Student: The target is a conserved domain protein from Clostridium.

Target sequence: MSKKLCPKCGSEKIIPILYGYPTKEMFEDSDNDECILGGCCIASTEEAENLLNKYHCRECGFEWK

Starting binder: SNSEELRKLSPKTARKVANMIREDADILARMIDAERKEKGRSRAFLAIKFADPILILRQEKKVLKDLRKIFGDDLKDVVDAVINAIDEVIAEVQ

The predicted pose of the binder on its target:
Amino acid sequence: MSKKLCPKCGSEKIIPILYGYPTKEMFEDSDNDECILGGCCIASTEEAENLLNKYHCRECGFEWK
Amino acid sequence: SNSEELRKLSPKTARKVANMIREDADILARMIDAERKEKGRSRAFLAIKFADPILILRQEKKVLKDLRKIFGDDLKDVVDAVINAIDEVIAEVQ
């Protein structure tokens, strides 16, 4: 129901791209391949919001909104 | 202080920090390209519109220089590449 598929390859191996000042938990999640660390400070601006990808496919590397 | 906190990072985490800064530079480059190429904005307009994000990149460049100083050859390749990318973005609006 809420499962997302990669729009390029159809994979279920989807992880979020996280933005903002990194926390210890964010680094740990990234080390476990549970998220991608996006930009921290420019990415947090209102002007950047419409440009930010939200998802990363672990199978093919495609990123999307 | 920020410098002391950076010394506590592992090289792996420091590399992740450098990569996050690269993502910021890439995002700003895309924002500038959209204004310049798609909307035909002048360099003067870009300098005004992106003044604050450019200051953020300059601060991030200082963090990268500190990382290079602390971690040396372990991070030199990624740090130098990101500094160069930042310099290129800043040059687009000067």

All structures and binding outcomes here are computed, not measured.

Binder K16, in helix 2, touches target F27 and L37, hydrogen-bonds to S30 and forms a salt bridge with D31. Is K16→Q an upgrade?

Tutor: No, a predicted downgrade, with no reliable binding pose. Neutral glutamine cannot form the salt bridge, which may explain it.

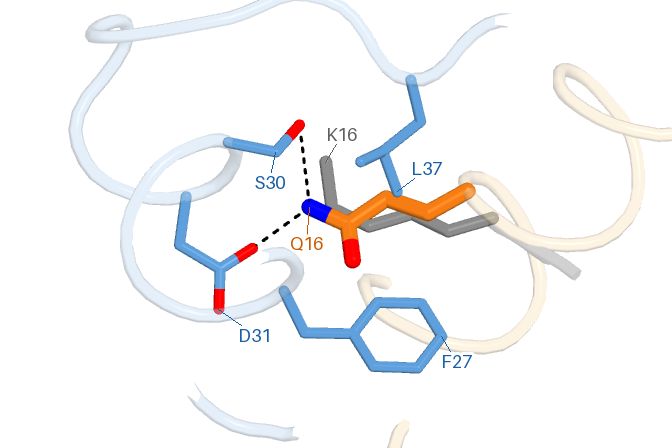
K16→Q near target F27, S30, D31 and L37, with the old side chain gray, the new orange and target residues blue. Throughout, dashed lines are the polar contacts of just the one model drawn; the text counts only contacts that most of the models share.

Student: Binder D24, in helix 2, lies against target G39 through I42 and hydrogen-bonds to the backbone from C40 through A43. Does D24→E compromise binding?

Tutor: Yes, predicted binding suffers, and the pose is uncertain. The charge remains, but the longer side chain probably overshoots those backbone groups.

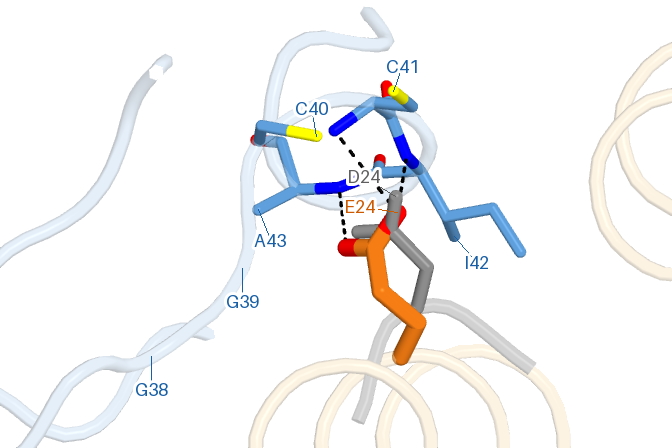
D24→E beside target G38 through A43.

Student: Binder L28, in helix 2, only grazes target I42. Is the binder improved by L28→W?

Tutor: It appears not; predicted binding worsens greatly. No dependable pose emerges, perhaps because tryptophan is too bulky here.

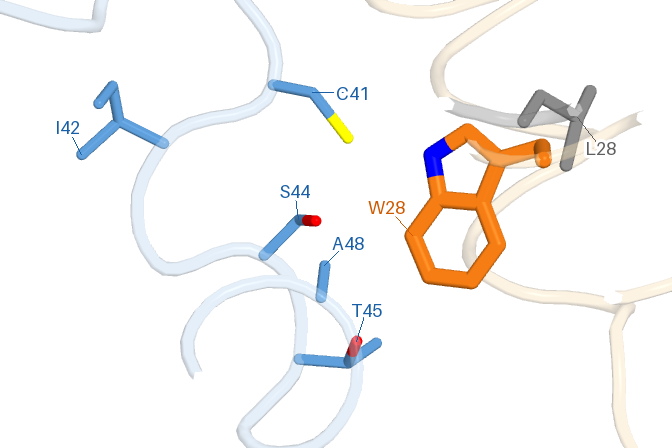
L28→W near target C41, I42 and T45.

Student: Does D24→F, replacing the aspartate that holds the target backbone, give tighter binding?

Tutor: No, much weaker in the prediction, with no clear pose. Phenylalanine's ring cannot make those hydrogen bonds and likely crowds the site.

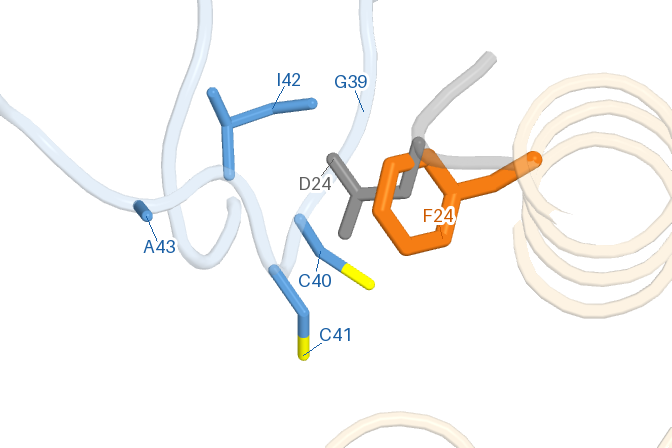
D24→F beside target G39 through A43.

Student: In binder helix 2, T13 touches target F27, and E23 touches target G38. Is T13→D with E23→R an upgrade?

Tutor: Yes, a large predicted upgrade, and both enter the running best. Those contacts persist, and R23 adds a salt bridge to target E63, although D13 sits near the like-charged target D31. Binder K16 also settles against target S30, while binder R30 nears the positive target K65. The bridge plausibly helps, but this variant cannot separate the substitutions.

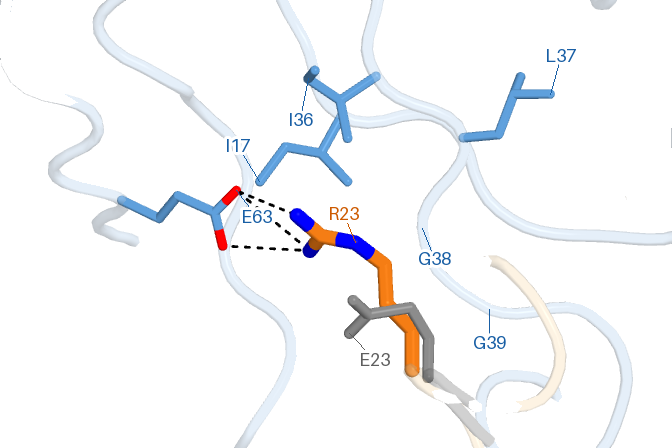
E23→R near target G38 and E63.

Student: In binder helix 3, P53 brushes target I42, and K69 has no lasting target contact. Does P53→E with K69→E compromise binding relative to the running best?

Tutor: No, it roughly matches it in the prediction, and neither is kept. E53 rests on target I42 but approaches the negative E47, effects that may cancel. E69 still has no steady partner.

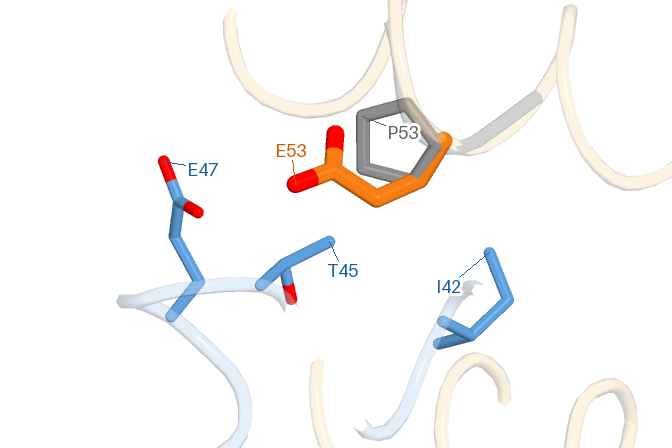
P53→E near target I42, T45 and E47.

Student: Binder R23 touches target G38 and pairs with E63. Is the binder improved by R23→H?

Tutor: It appears not; predicted binding worsens sharply. H23 keeps the G38 contact but loses the salt bridge, suggesting that arginine's reach and positive charge matter.

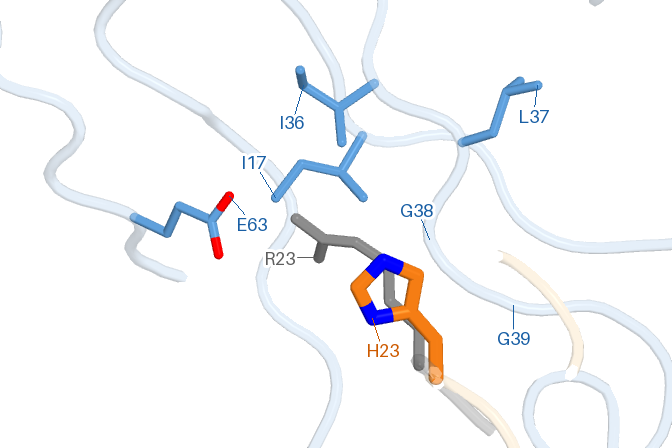
R23→H near target G38 and E63.

Student: Back at binder L28, skimming target I42, does the L28→F variant bind more tightly than the running best?

Tutor: Yes, it is predicted to, and it becomes the running best. F28 still only skims I42, so its own contacts don't explain the gain. Binder I27 and F50 gain contact with target L52 and E47 respectively, while binder D24 stops packing against target C41. A ring smaller than tryptophan's may adjust how the helices sit without crowding them.

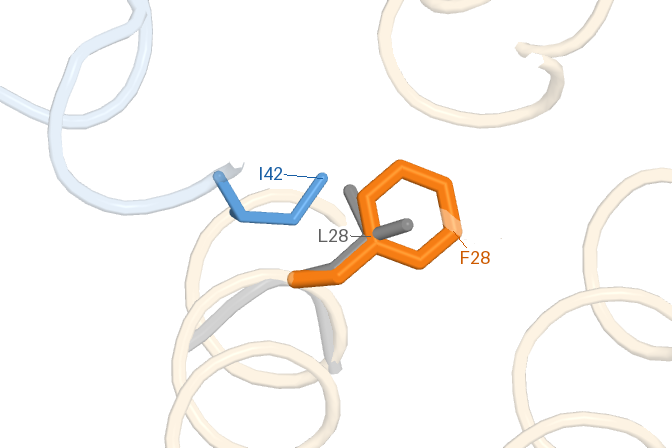
L28→F beside target I42.

Student: Binder L57, in helix 3, rests on target I42. Is L57→K an upgrade?

Tutor: No, a steep predicted downgrade. K57 still reaches I42, but neighboring contacts reshuffle: binder F28 and P53 settle onto I42, while binder I27 leaves it and F50 leaves target E47. A charge beside this hydrophobic residue is probably costly.

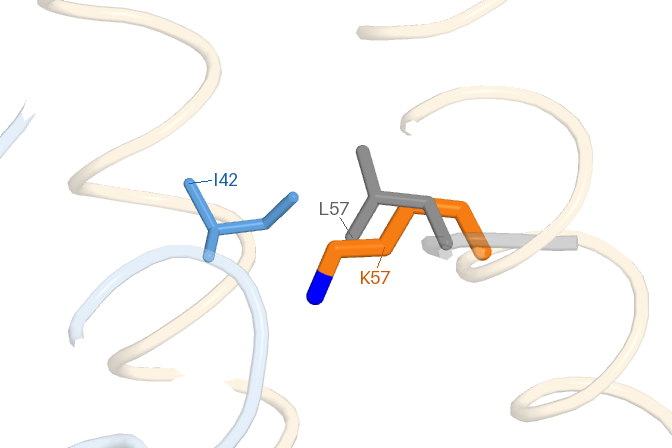
L57→K beside target I42.

Student: Binder M20, in helix 2, touches target P22, L37 and G39. Does M20→I compromise binding?

Tutor: No, it's a predicted improvement, and joins the running best. I20 keeps those contacts and adds target C40. Binder D24 regains its packing with target C41, though binder V17 loses target F27. The stiffer, branched isoleucine may fit these target loops more snugly.

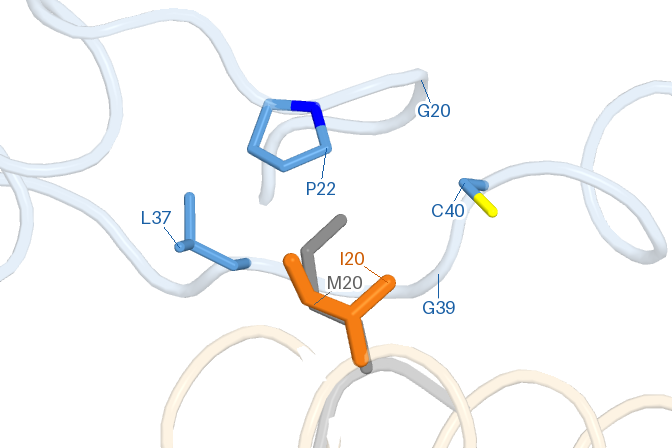
M20→I among target P22, L37, G39 and C40.

Student: Binder L9, in a loop, lightly contacts target F27. Is the binder improved by L9→F?

Tutor: It appears not; predicted binding hardly changes, so L9 stays. F9 meets F27 more fully, but extra packing here seems to add little.

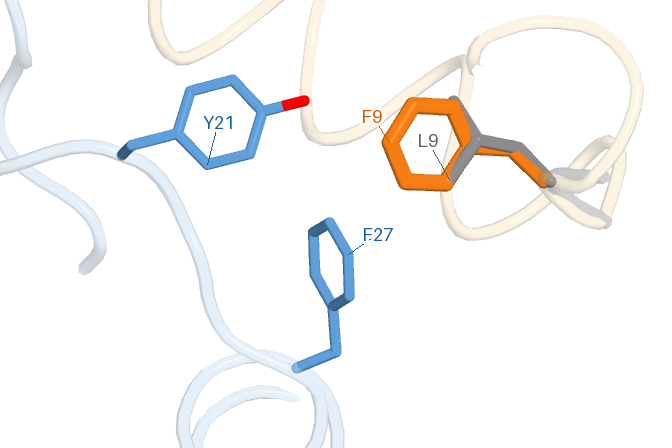
L9→F near target Y21 and F27.

Student: Binder K16 bridges to target D31, and binder R30, in helix 2, hydrogen-bonds to target L51's backbone. Does the variant with K16→H and R30→Y bind more tightly?

Tutor: No, far less tightly, as modelled. H16 still touches target F27 and L37, but loses the S30 hydrogen bond and trades the D31 salt bridge for a hydrogen bond. Y30 scarcely reaches L51. Either substitution could be responsible.

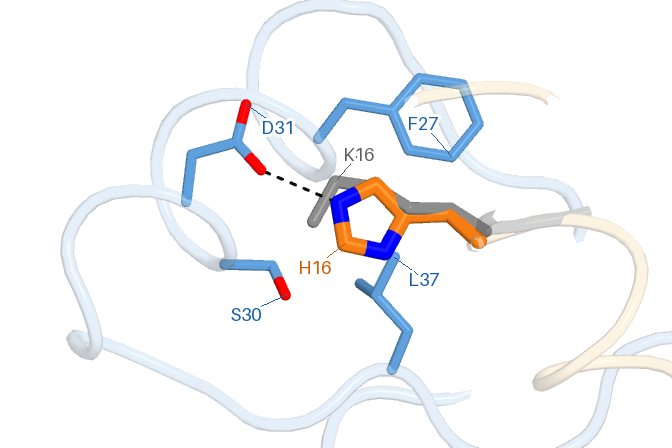
K16→H near target F27, S30, D31 and L37.

Student: Binder D24 still bonds to the target backbone from C40 through A43. Is D24→F an upgrade on the present running best?

Tutor: No, again a large predicted downgrade, without a trustworthy pose. The gains elsewhere apparently cannot replace those bonds.

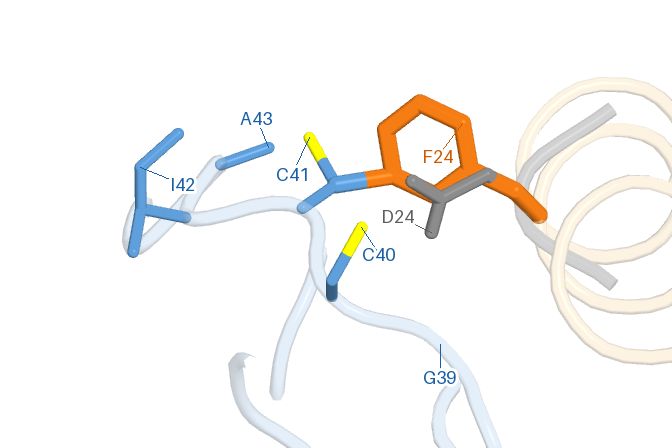
D24→F beside target G39 through A43.

Student: Does D24→I, placing a smaller hydrophobic side chain against that same stretch, compromise binding?

Tutor: Yes, severely in the prediction, and the binder's placement is unresolved. That points to lost hydrogen bonding, beyond any problem with bulk.

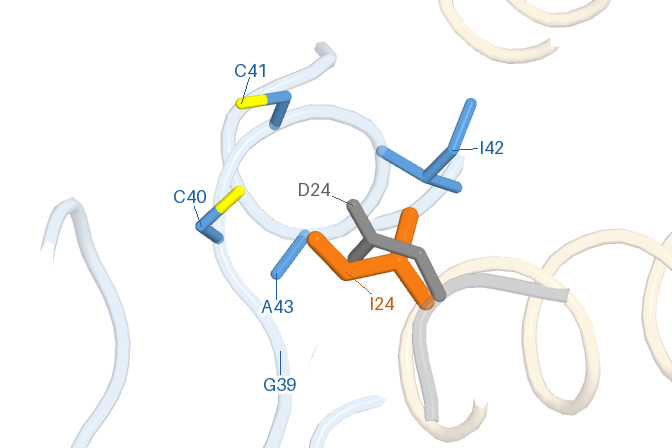
D24→I, laid onto the earlier design's pose, beside target G39 through A43.

Student: Binder R30 bonds to target L51's backbone, and binder L57 leans on target I42. Is the binder improved by R30→G with L57→R?

Tutor: It appears not; predicted binding is far worse. G30 loses the L51 bond. R57 bonds to target C41's backbone, while binder D24 loses its bonds to target I42 and A43. Arginine may disturb that network, and glycine may loosen the helix, but their shares are unknown.

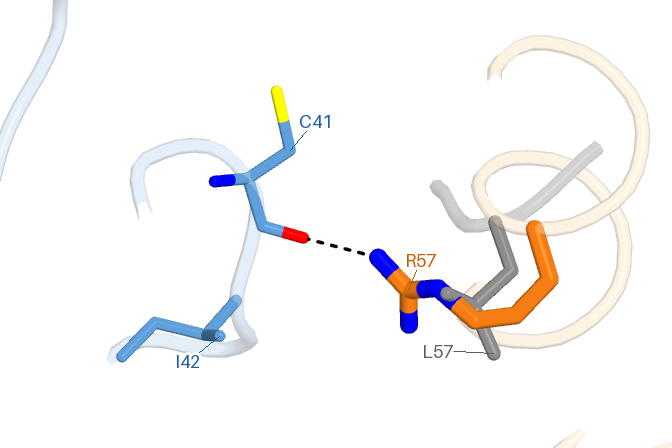
L57→R near target C41 and I42.

Student: Binder I27, in helix 2, nestles against target I42, A43 and L52. Does the I27→F variant bind more tightly?

Tutor: No, it is expected to bind much less tightly. The ring reaches target A48 and L51 and leaves A43, while binder D24 loses its packing with target C40 and C41 and its bond to I42. The extra bulk probably pries D24 away.

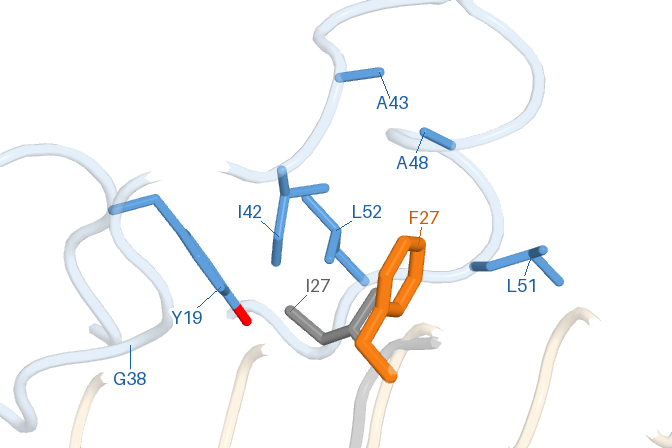
I27→F among target I42, A43, A48, L51 and L52.

Student: With binder D24 holding the target backbone and L57 against target I42, is D24→A with L57→A an upgrade?

Tutor: No, a major predicted downgrade, leaving no credible pose. The other D24 variants suggest that losing aspartate could suffice, though trimming L57 may contribute.

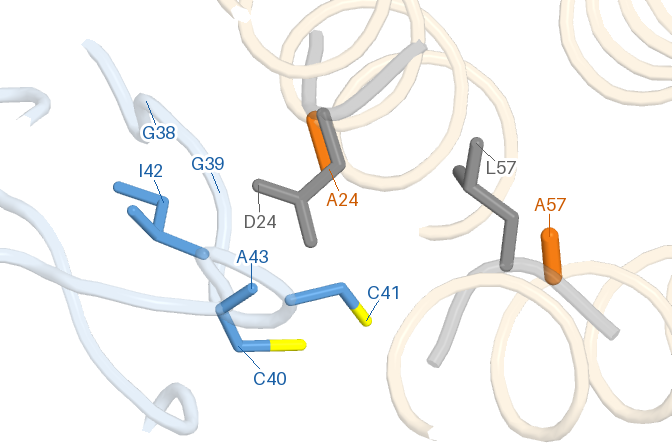
D24→A and L57→A near target G38 through A43.

Student: Which variant is best overall?

Tutor: The one carrying T13→D, M20→I, E23→R and L28→F. Its predicted binding is far better than the start's, and its interface is confidently modelled.

Final binder: SNSEELRKLSPKDARKVANIIRRDADIFARMIDAERKEKGRSRAFLAIKFADPILILRQEKKVLKDLRKIFGDDLKDVVDAVINAIDEVIAEVQ

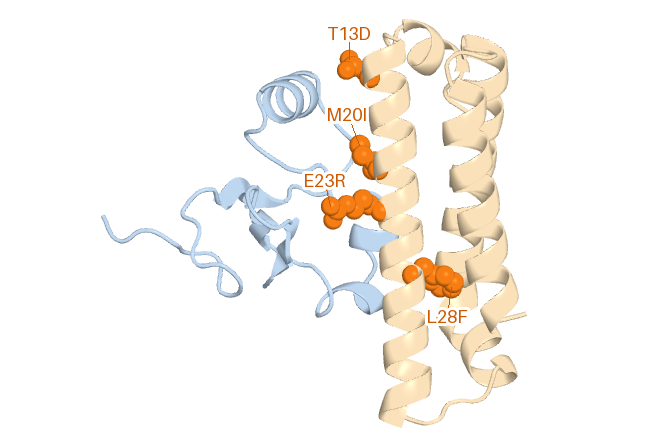
The final complex, with the target pale blue, the binder pale orange and side chains differing from the start as orange spheres.

Student: What does this target want from a binder?

Tutor: The predictions favor an interface carried by binder helix 2. At its center is D24, a short carboxylate bonding to the target backbone from C40 through A43; even glutamate falls short. Long, positive side chains suit binder positions 16 and 23, pairing with target D31 and E63.

They also favor closely fitted hydrophobic binder residues: isoleucine at 20 and 27, phenylalanine at 28, and leucine at 57 against target I42. They disfavor tryptophan at 28, phenylalanine at 27, positive charge at 57, and new contacts that come at the expense of D24's hydrogen bonds.